User: The target is adipocyte plasma membrane-associated protein from Rhabditida.

Target sequence: TVSDIRIKQSPDGDIEVSCRPRHITCSPSRNTVHIRTTMVDMAVQEDEKAYVKHESKRVHVSCSGMVVSDGIYITSMDHLGRIVSAN

Starting binder: DDDVIDFFEKLLKFAKDQKKIMKKIKKAAKSKSKKEQQKAIILFIAEAEEFLDYVDENLDLFDNLPDFRKSKKNRKKLKKLLKDWKEEVEDQ

Structure prediction before any mutation:
């Protein structure tokens, strides 16, 4: 169904879309896309980073590697496939 | 686990597509074309909602995120995805 969609545009091209519970932002000025709902927080940042978070769990990806957390332990892999850190 | 590898692949594809859309939004803002702005905004919303729908339908994958210490196979598959992503970023 179509619901209340609100779109805000700034003069520099930033766009904010609200369609509750979803809030979606594209900011060329900050080089960031950000999407947030009650269950998920995710972003693409600085042309190279992406993350998705759900509750205490998160996945981060960048050119330097990947980080995965279940909220208790964090494990990281670098771009060569080597384990960089683990808690 | 192939479903978790697919998740990472889709995340990186989303990141790639969003970079392209952001360039279109920048260009439309500079040109002051309302038509190009509307096209870019519609595309942005459609792509973001499509990926978010996928994530919302697959939240259970977060219960089985890879432990890199325990799976050399997953590290190899994810390393390949990361290599492809790194080449994409560097070609910008």
């Amino acid at each position: 169904t179509v619901s209340d969609i609100r779109i805000k545009q700034s003069p520099d091209g930033d766009i904010e879309v609200s369609c509750r519970p979803r809030h979606i932002t594209c900011s060329p000025s900050r080089n960031t896309v950000h999407i947030r709902t009650t269950m998920v927080d995710m972003a693409v940042q600085e042309d190279e980073k992406a993350y998705v978070k759900h509750e205490s769990k998160r996945v981060h990806v960048s050119c330097s590697g990947m980080v995965v957390s279940d909220g208790i332990y964090i494990t990281s892999m670098d771009h060569l496939g080597r384990i960089v850190s683990a808690n | 686990d192939d479903d978790v590898i697919d998740f990472f692949e889709k995340l990186l594809k989303f990141a790639k597509d969003q970079k392209k859309i952001m360039k279109k939004i920048k260009k439309a803002a500079k040109s002051k074309s309302k038509k190009e702005q509307q096209k870019a905004i519609i595309l942005f919303i459609a792509e973001a909602e499509e990926f978010l729908d996928y994530v919302d339908e697959n939240l259970d994958l977060f219960d089985n995120l890879p432990d890199f210490r325990k799976s050399k196979k997953n590290r190899k598959k994810l390393k390949k995805l990361l290599k492809d992503w790194k080449e994409e970023v560097e070609d910008q």

Expert: All structures and binding effects here come from computation rather than measurement.

User: The first trial edits the binder's phenylalanine 62 to isoleucine, proline 66 to lysine and leucine 82 to phenylalanine. What happens?

Expert: The design is more likely to bind, by the model, and becomes the parent. Lys66 forms a salt bridge with target Asp70, while Phe82 reaches the target's hydrophobic Val61 and Met66. Either gain may offset the looser packing of Ile62.

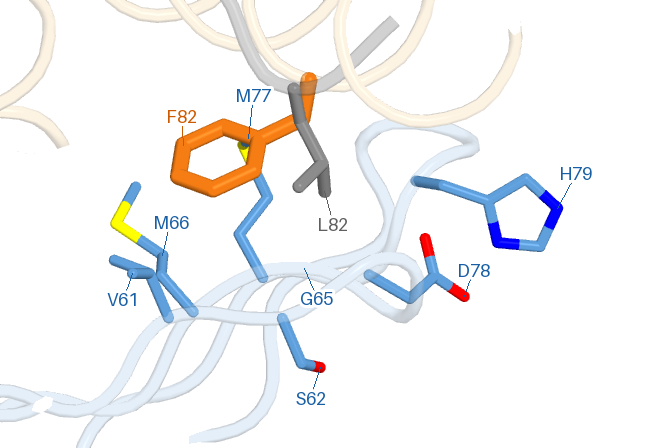
Leucine 82 to phenylalanine, with the old side chain gray, the new orange, and target residues including Val61 and Met66 blue. These views use one predicted model apiece and draw its polar contacts as dashes; some don't hold up in repeat predictions, and the text doesn't count them.

User: What about phenylalanine 14 to valine, alanine 15 to valine and glutamine 37 to leucine?

Expert: This is expected to be a much weaker binder. Phe14 rests against target Ile35 and Val44, which valine seems too short to reach. Val15 and Leu37 only graze the target.

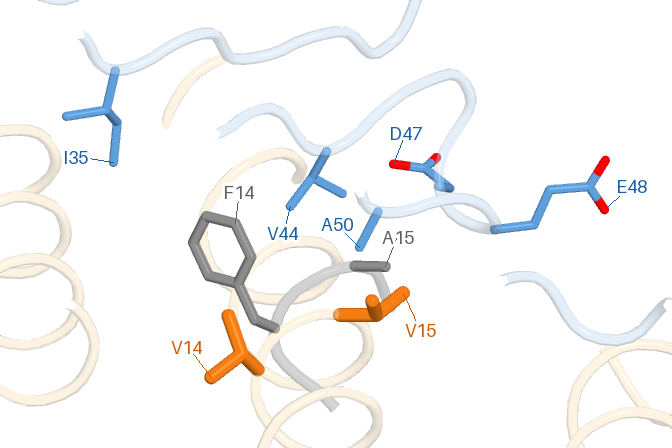
Alanine 15 to valine and phenylalanine 14 to valine, near target Ile35 and Val44.

User: And methionine 22 to tyrosine, phenylalanine 44 to histidine and leucine 59 to glutamine?

Expert: By the score, it is far inferior. Tyr22 loses target Pro28, and Gln59 loses target Met39 while hydrogen bonding to His54. His44 puts a polar ring against the target's hydrophobic Ile24 and Val33, plausibly a poor match.

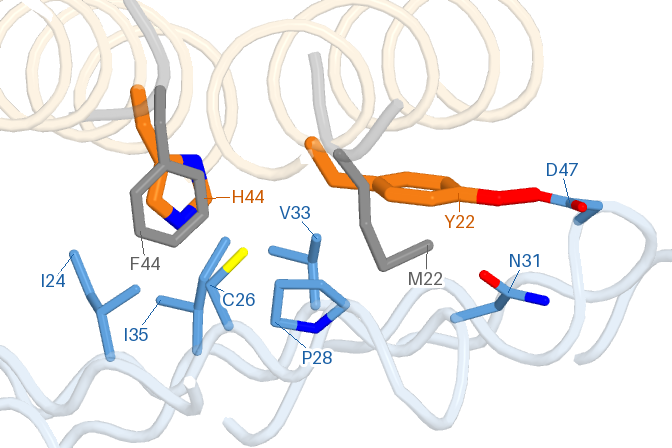
Methionine 22 to tyrosine and phenylalanine 44 to histidine, near target Ile24, Pro28 and Val33.

User: How about glutamate 49 to alanine, leucine 52 to phenylalanine, aspartate 63 to serine and phenylalanine 82 to tyrosine?

Expert: The model rates it less likely to bind. Phe52 keeps leucine's partners, but Ser63 gives up a salt bridge with target Lys57. Tyr82 hydrogen bonds to the target backbone and leaves Val61, perhaps an unfavorable trade.

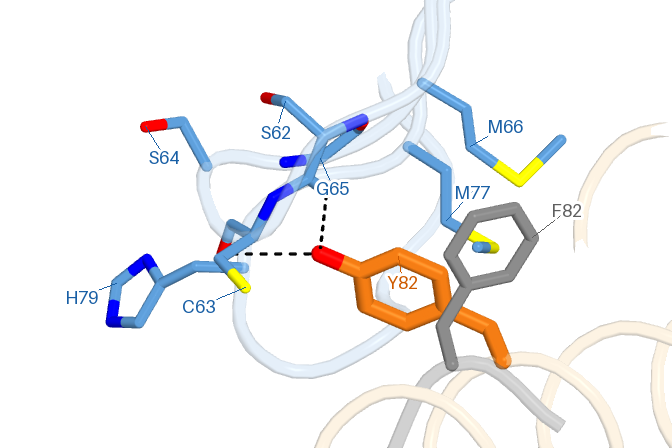
Phenylalanine 82 to tyrosine, beside target Ser62, Cys63 and Gly65.

User: What comes of phenylalanine 14 to valine, isoleucine 62 to tyrosine, phenylalanine 68 to methionine and lysine 83 to arginine?

Expert: A far weaker binder is expected. The model cannot place it reliably on the target, so contacts cannot explain the drop.

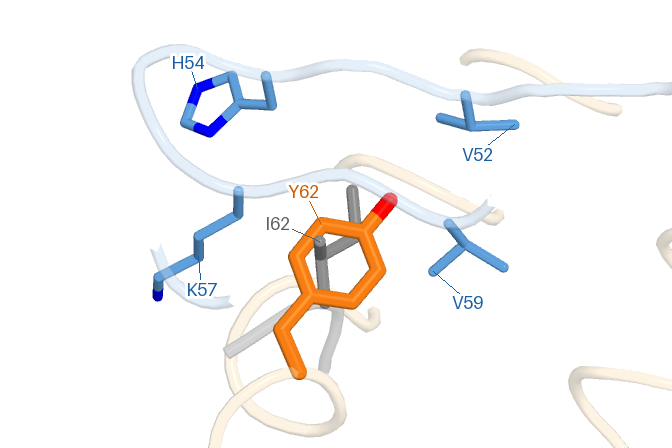
Isoleucine 62 to tyrosine, with target Val52, His54 and Lys57.

User: And alanine 15 to histidine, alanine 29 to leucine, aspartate 56 to tyrosine and leucine 59 to histidine?

Expert: That is inferior to the parent by the score. Tyr56 trades a salt bridge with target Arg22 for a hydrogen bond to Thr37, and His59 loses target Met39. A new bond from His15 to the backbone of target Asp47 apparently cannot compensate.

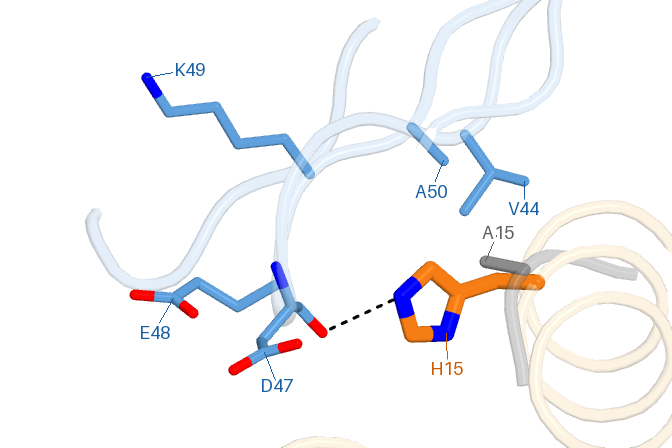
Alanine 15 to histidine, near target Val44, Asp47 and Ala50.

User: What of phenylalanine 14 to asparagine, lysine 19 to leucine, glutamine 37 to serine and aspartate 63 to tryptophan?

Expert: Binding is much less likely, by the model. Small, polar Asn14 holds no steady contact, and Leu19 cannot keep lysine's hydrogen bond to target Asn31. Trp63 covers more surface but forfeits the salt bridge with target Lys57.

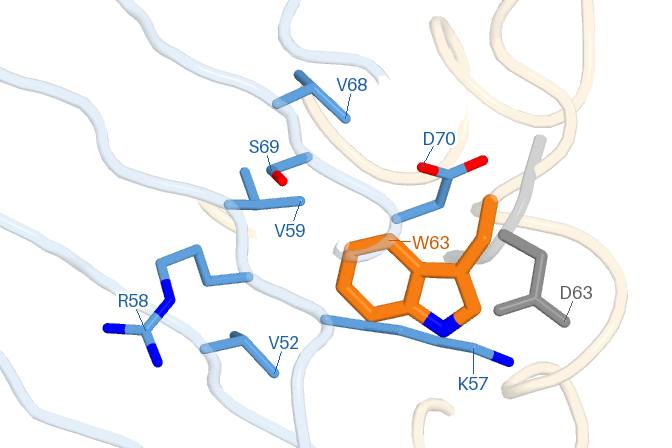
Aspartate 63 to tryptophan, near target Lys57, Val59 and Val68.

User: How do leucine 52 to tryptophan, lysine 79 to leucine and phenylalanine 82 to tyrosine fare?

Expert: They are expected to give a weaker binder. Leu79 adds target Met77, but Trp52 loses target Val40, and Tyr82 again exchanges target Val61 for backbone hydrogen bonds. Those bonds may not repay the cost of taking a hydroxyl out of water.

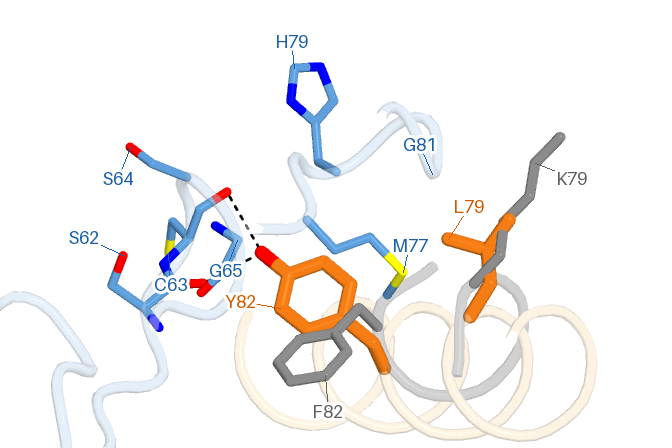
Phenylalanine 82 to tyrosine and lysine 79 to leucine, near target Gly65, Met77 and Gly81.

User: And valine 55 to threonine, leucine 59 to isoleucine and valine 89 to isoleucine?

Expert: The score marks this as inferior. Thr55 brings a polar group to target Val40, while Ile59 and Ile89 lose target Met39 and Cys63, respectively. Shape may matter even among similar side chains.

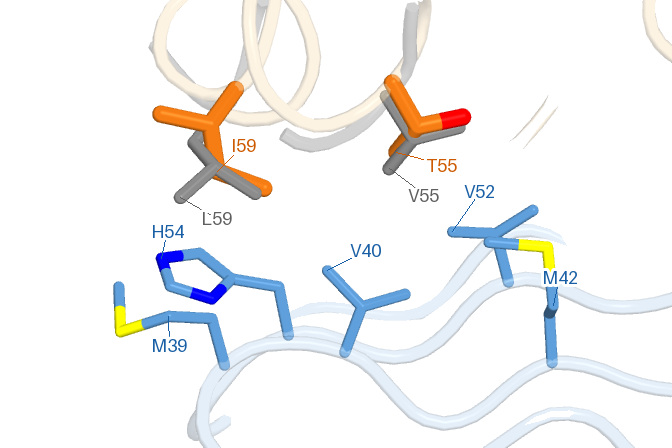
Leucine 59 to isoleucine and valine 55 to threonine, near target Met39, Val40 and His54.

User: What about phenylalanine 82 to isoleucine, tryptophan 85 to tyrosine and valine 89 to serine?

Expert: It is about as likely to bind, by the model, so the parent stays. Ile82 still meets target Gly65 and Met66, and Tyr85 retains target Glu48 and Cys63, suggesting some tolerance here.

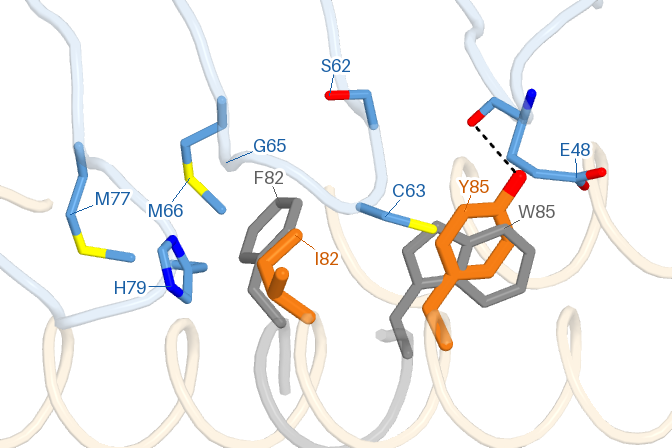
Phenylalanine 82 to isoleucine and tryptophan 85 to tyrosine, near target Glu48, Cys63 and Met66.

User: And phenylalanine 8 to valine, phenylalanine 14 to valine and glutamine 37 to leucine?

Expert: This one is far inferior by the score. Val8 merely brushes target Val61 and Met66, and Val14 touches target Met42 instead of Ile35 and Val44. Removing both rings probably leaves hydrophobic surface poorly covered.

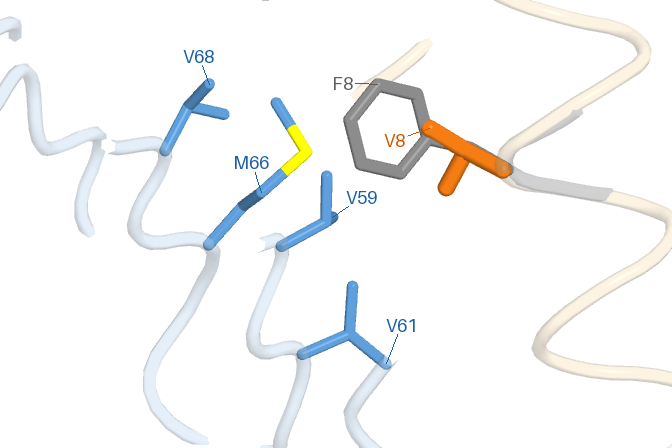
Phenylalanine 8 to valine, near target Val59, Val61 and Met66.

User: What happens with isoleucine 25 to leucine, isoleucine 41 to valine and arginine 69 to isoleucine?

Expert: The model finds binding less likely. Leu25 keeps target Ile15, but the shorter Val41 loses target Ile7 and Gln9, and Ile69 cannot hydrogen bond to target Ser85. Either loss could contribute.

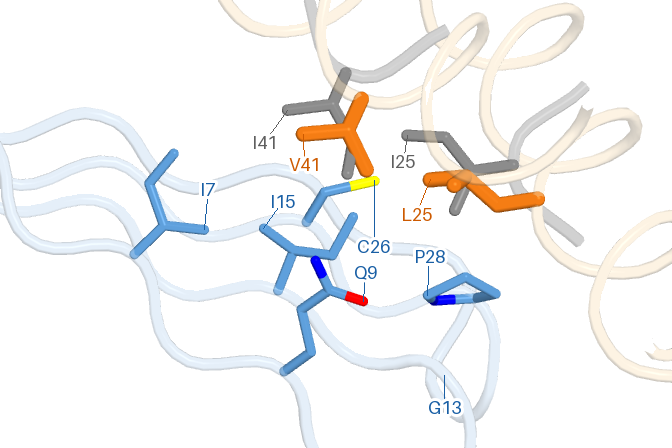
Isoleucine 25 to leucine and isoleucine 41 to valine, near target Ile7, Gln9 and Ile15.

User: How about phenylalanine 8 to valine, phenylalanine 44 to leucine and tryptophan 85 to phenylalanine?

Expert: Expected binding is essentially unchanged, and the parent is kept. Val8 holds target Met66, Leu44 target Cys26 and Val33, and Phe85 tryptophan's partners. Since Val8 is tolerated here, its earlier trial more plausibly suffers from losing Phe14.

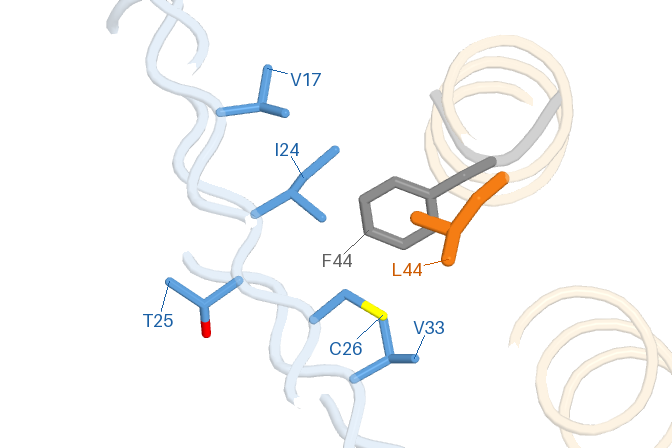
Phenylalanine 44 to leucine, near target Ile24, Cys26 and Val33.

User: And leucine 12 to isoleucine, alanine 15 to histidine, isoleucine 62 to phenylalanine and leucine 65 to tyrosine?

Expert: It is much less likely to bind, by the model. Ile12 loses target Val61 and Tyr65 leaves target Val59, yet His15 and Phe62 gain packing, so contacts only partly explain the fall.

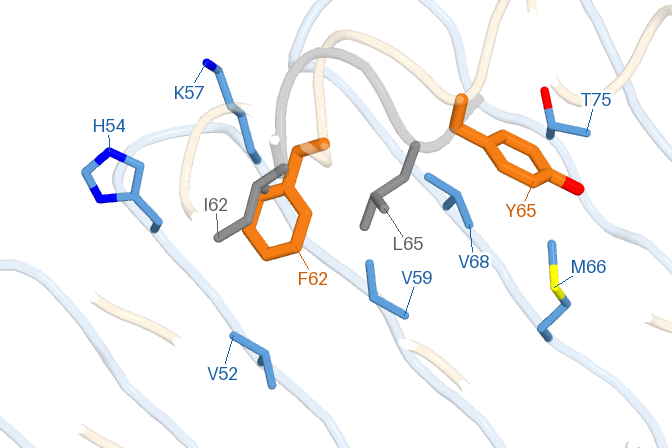
Isoleucine 62 to phenylalanine and leucine 65 to tyrosine, near target His54, Val59 and Val68.

User: What of isoleucine 5 to tyrosine, alanine 15 to valine, alanine 29 to glutamine and leucine 52 to isoleucine?

Expert: This is superior by the score and becomes the parent. Gln29 is long enough to hydrogen bond to the backbone of target Gly13, and Ile52 exchanges target Thr37 and Val40 for Ile24. Val15 stays on target Val44, while Tyr5 makes no lasting contact. No edit can take sole credit.

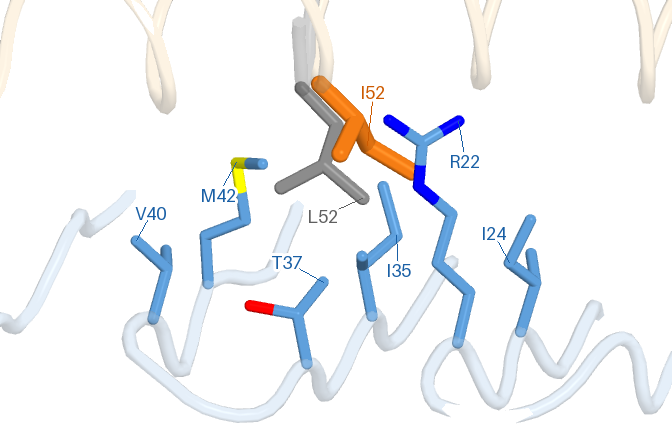
Leucine 52 to isoleucine, near target Arg22, Ile24, Ile35 and Met42.

User: And phenylalanine 14 to asparagine, glutamine 37 to serine, leucine 59 to isoleucine and phenylalanine 82 to histidine?

Expert: It is expected to be a weaker binder than the new parent. Asn14 loses target Ile35 and Val44, Ile59 target Met39, and His82 target Val61. Reduced hydrophobic packing is the likely cost.

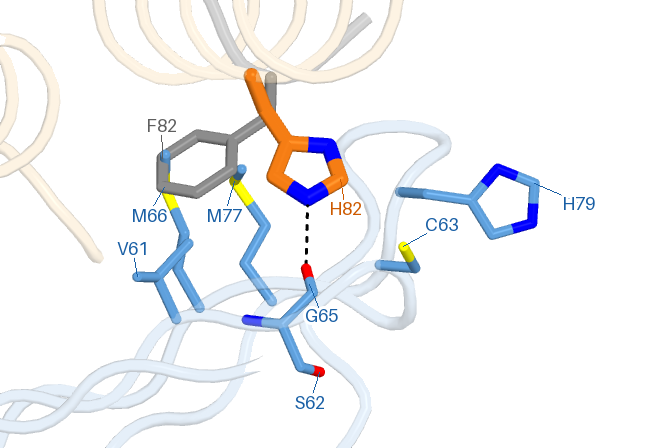
Phenylalanine 82 to histidine, near target Val61, Ser62 and Met66.

User: Which design is best overall?

Expert: The current parent, which is far superior to the start by the score. It carries Ile62, Lys66 and Phe82 from the first trial, plus Tyr5, Val15, Gln29 and Ile52.

Its sequence: DDDVYDFFEKLLKFVKDQKKIMKKIKKAQKSKSKKEQQKAIILFIAEAEEFIDYVDENLDLIDNLKDFRKSKKNRKKLKKLFKDWKEEVEDQ

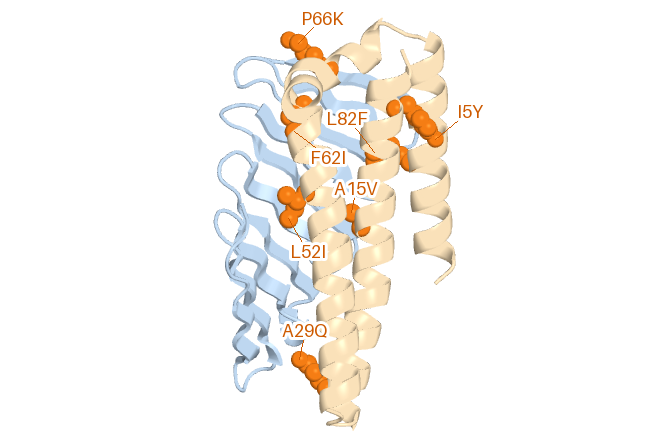
The final complex, with the target pale blue, the binder pale orange and side chains that differ from the start as orange spheres.

User: What does this target want from a binder?

Expert: The predictions favor broad hydrophobic coverage: binder Phe14 on target Ile35 and Val44, Leu59 on target Met39 and His54, an aliphatic residue at binder position 52, and nonpolar side chains at 44 and 82. Binder position 85 appears to accept different aromatic rings. Polar partners complete the interface, with binder Asp53 and Asp56 facing target Arg22, Lys66 facing target Asp70, and Gln29 reaching target Gly13.

Because the edits come in groups, each preference is an inference. On the binder, the predictions argue against shrinking Phe14, replacing Leu59, putting aromatic bulk at 52, or placing polar rings at 15, 44 or 82, even when new hydrogen bonds form.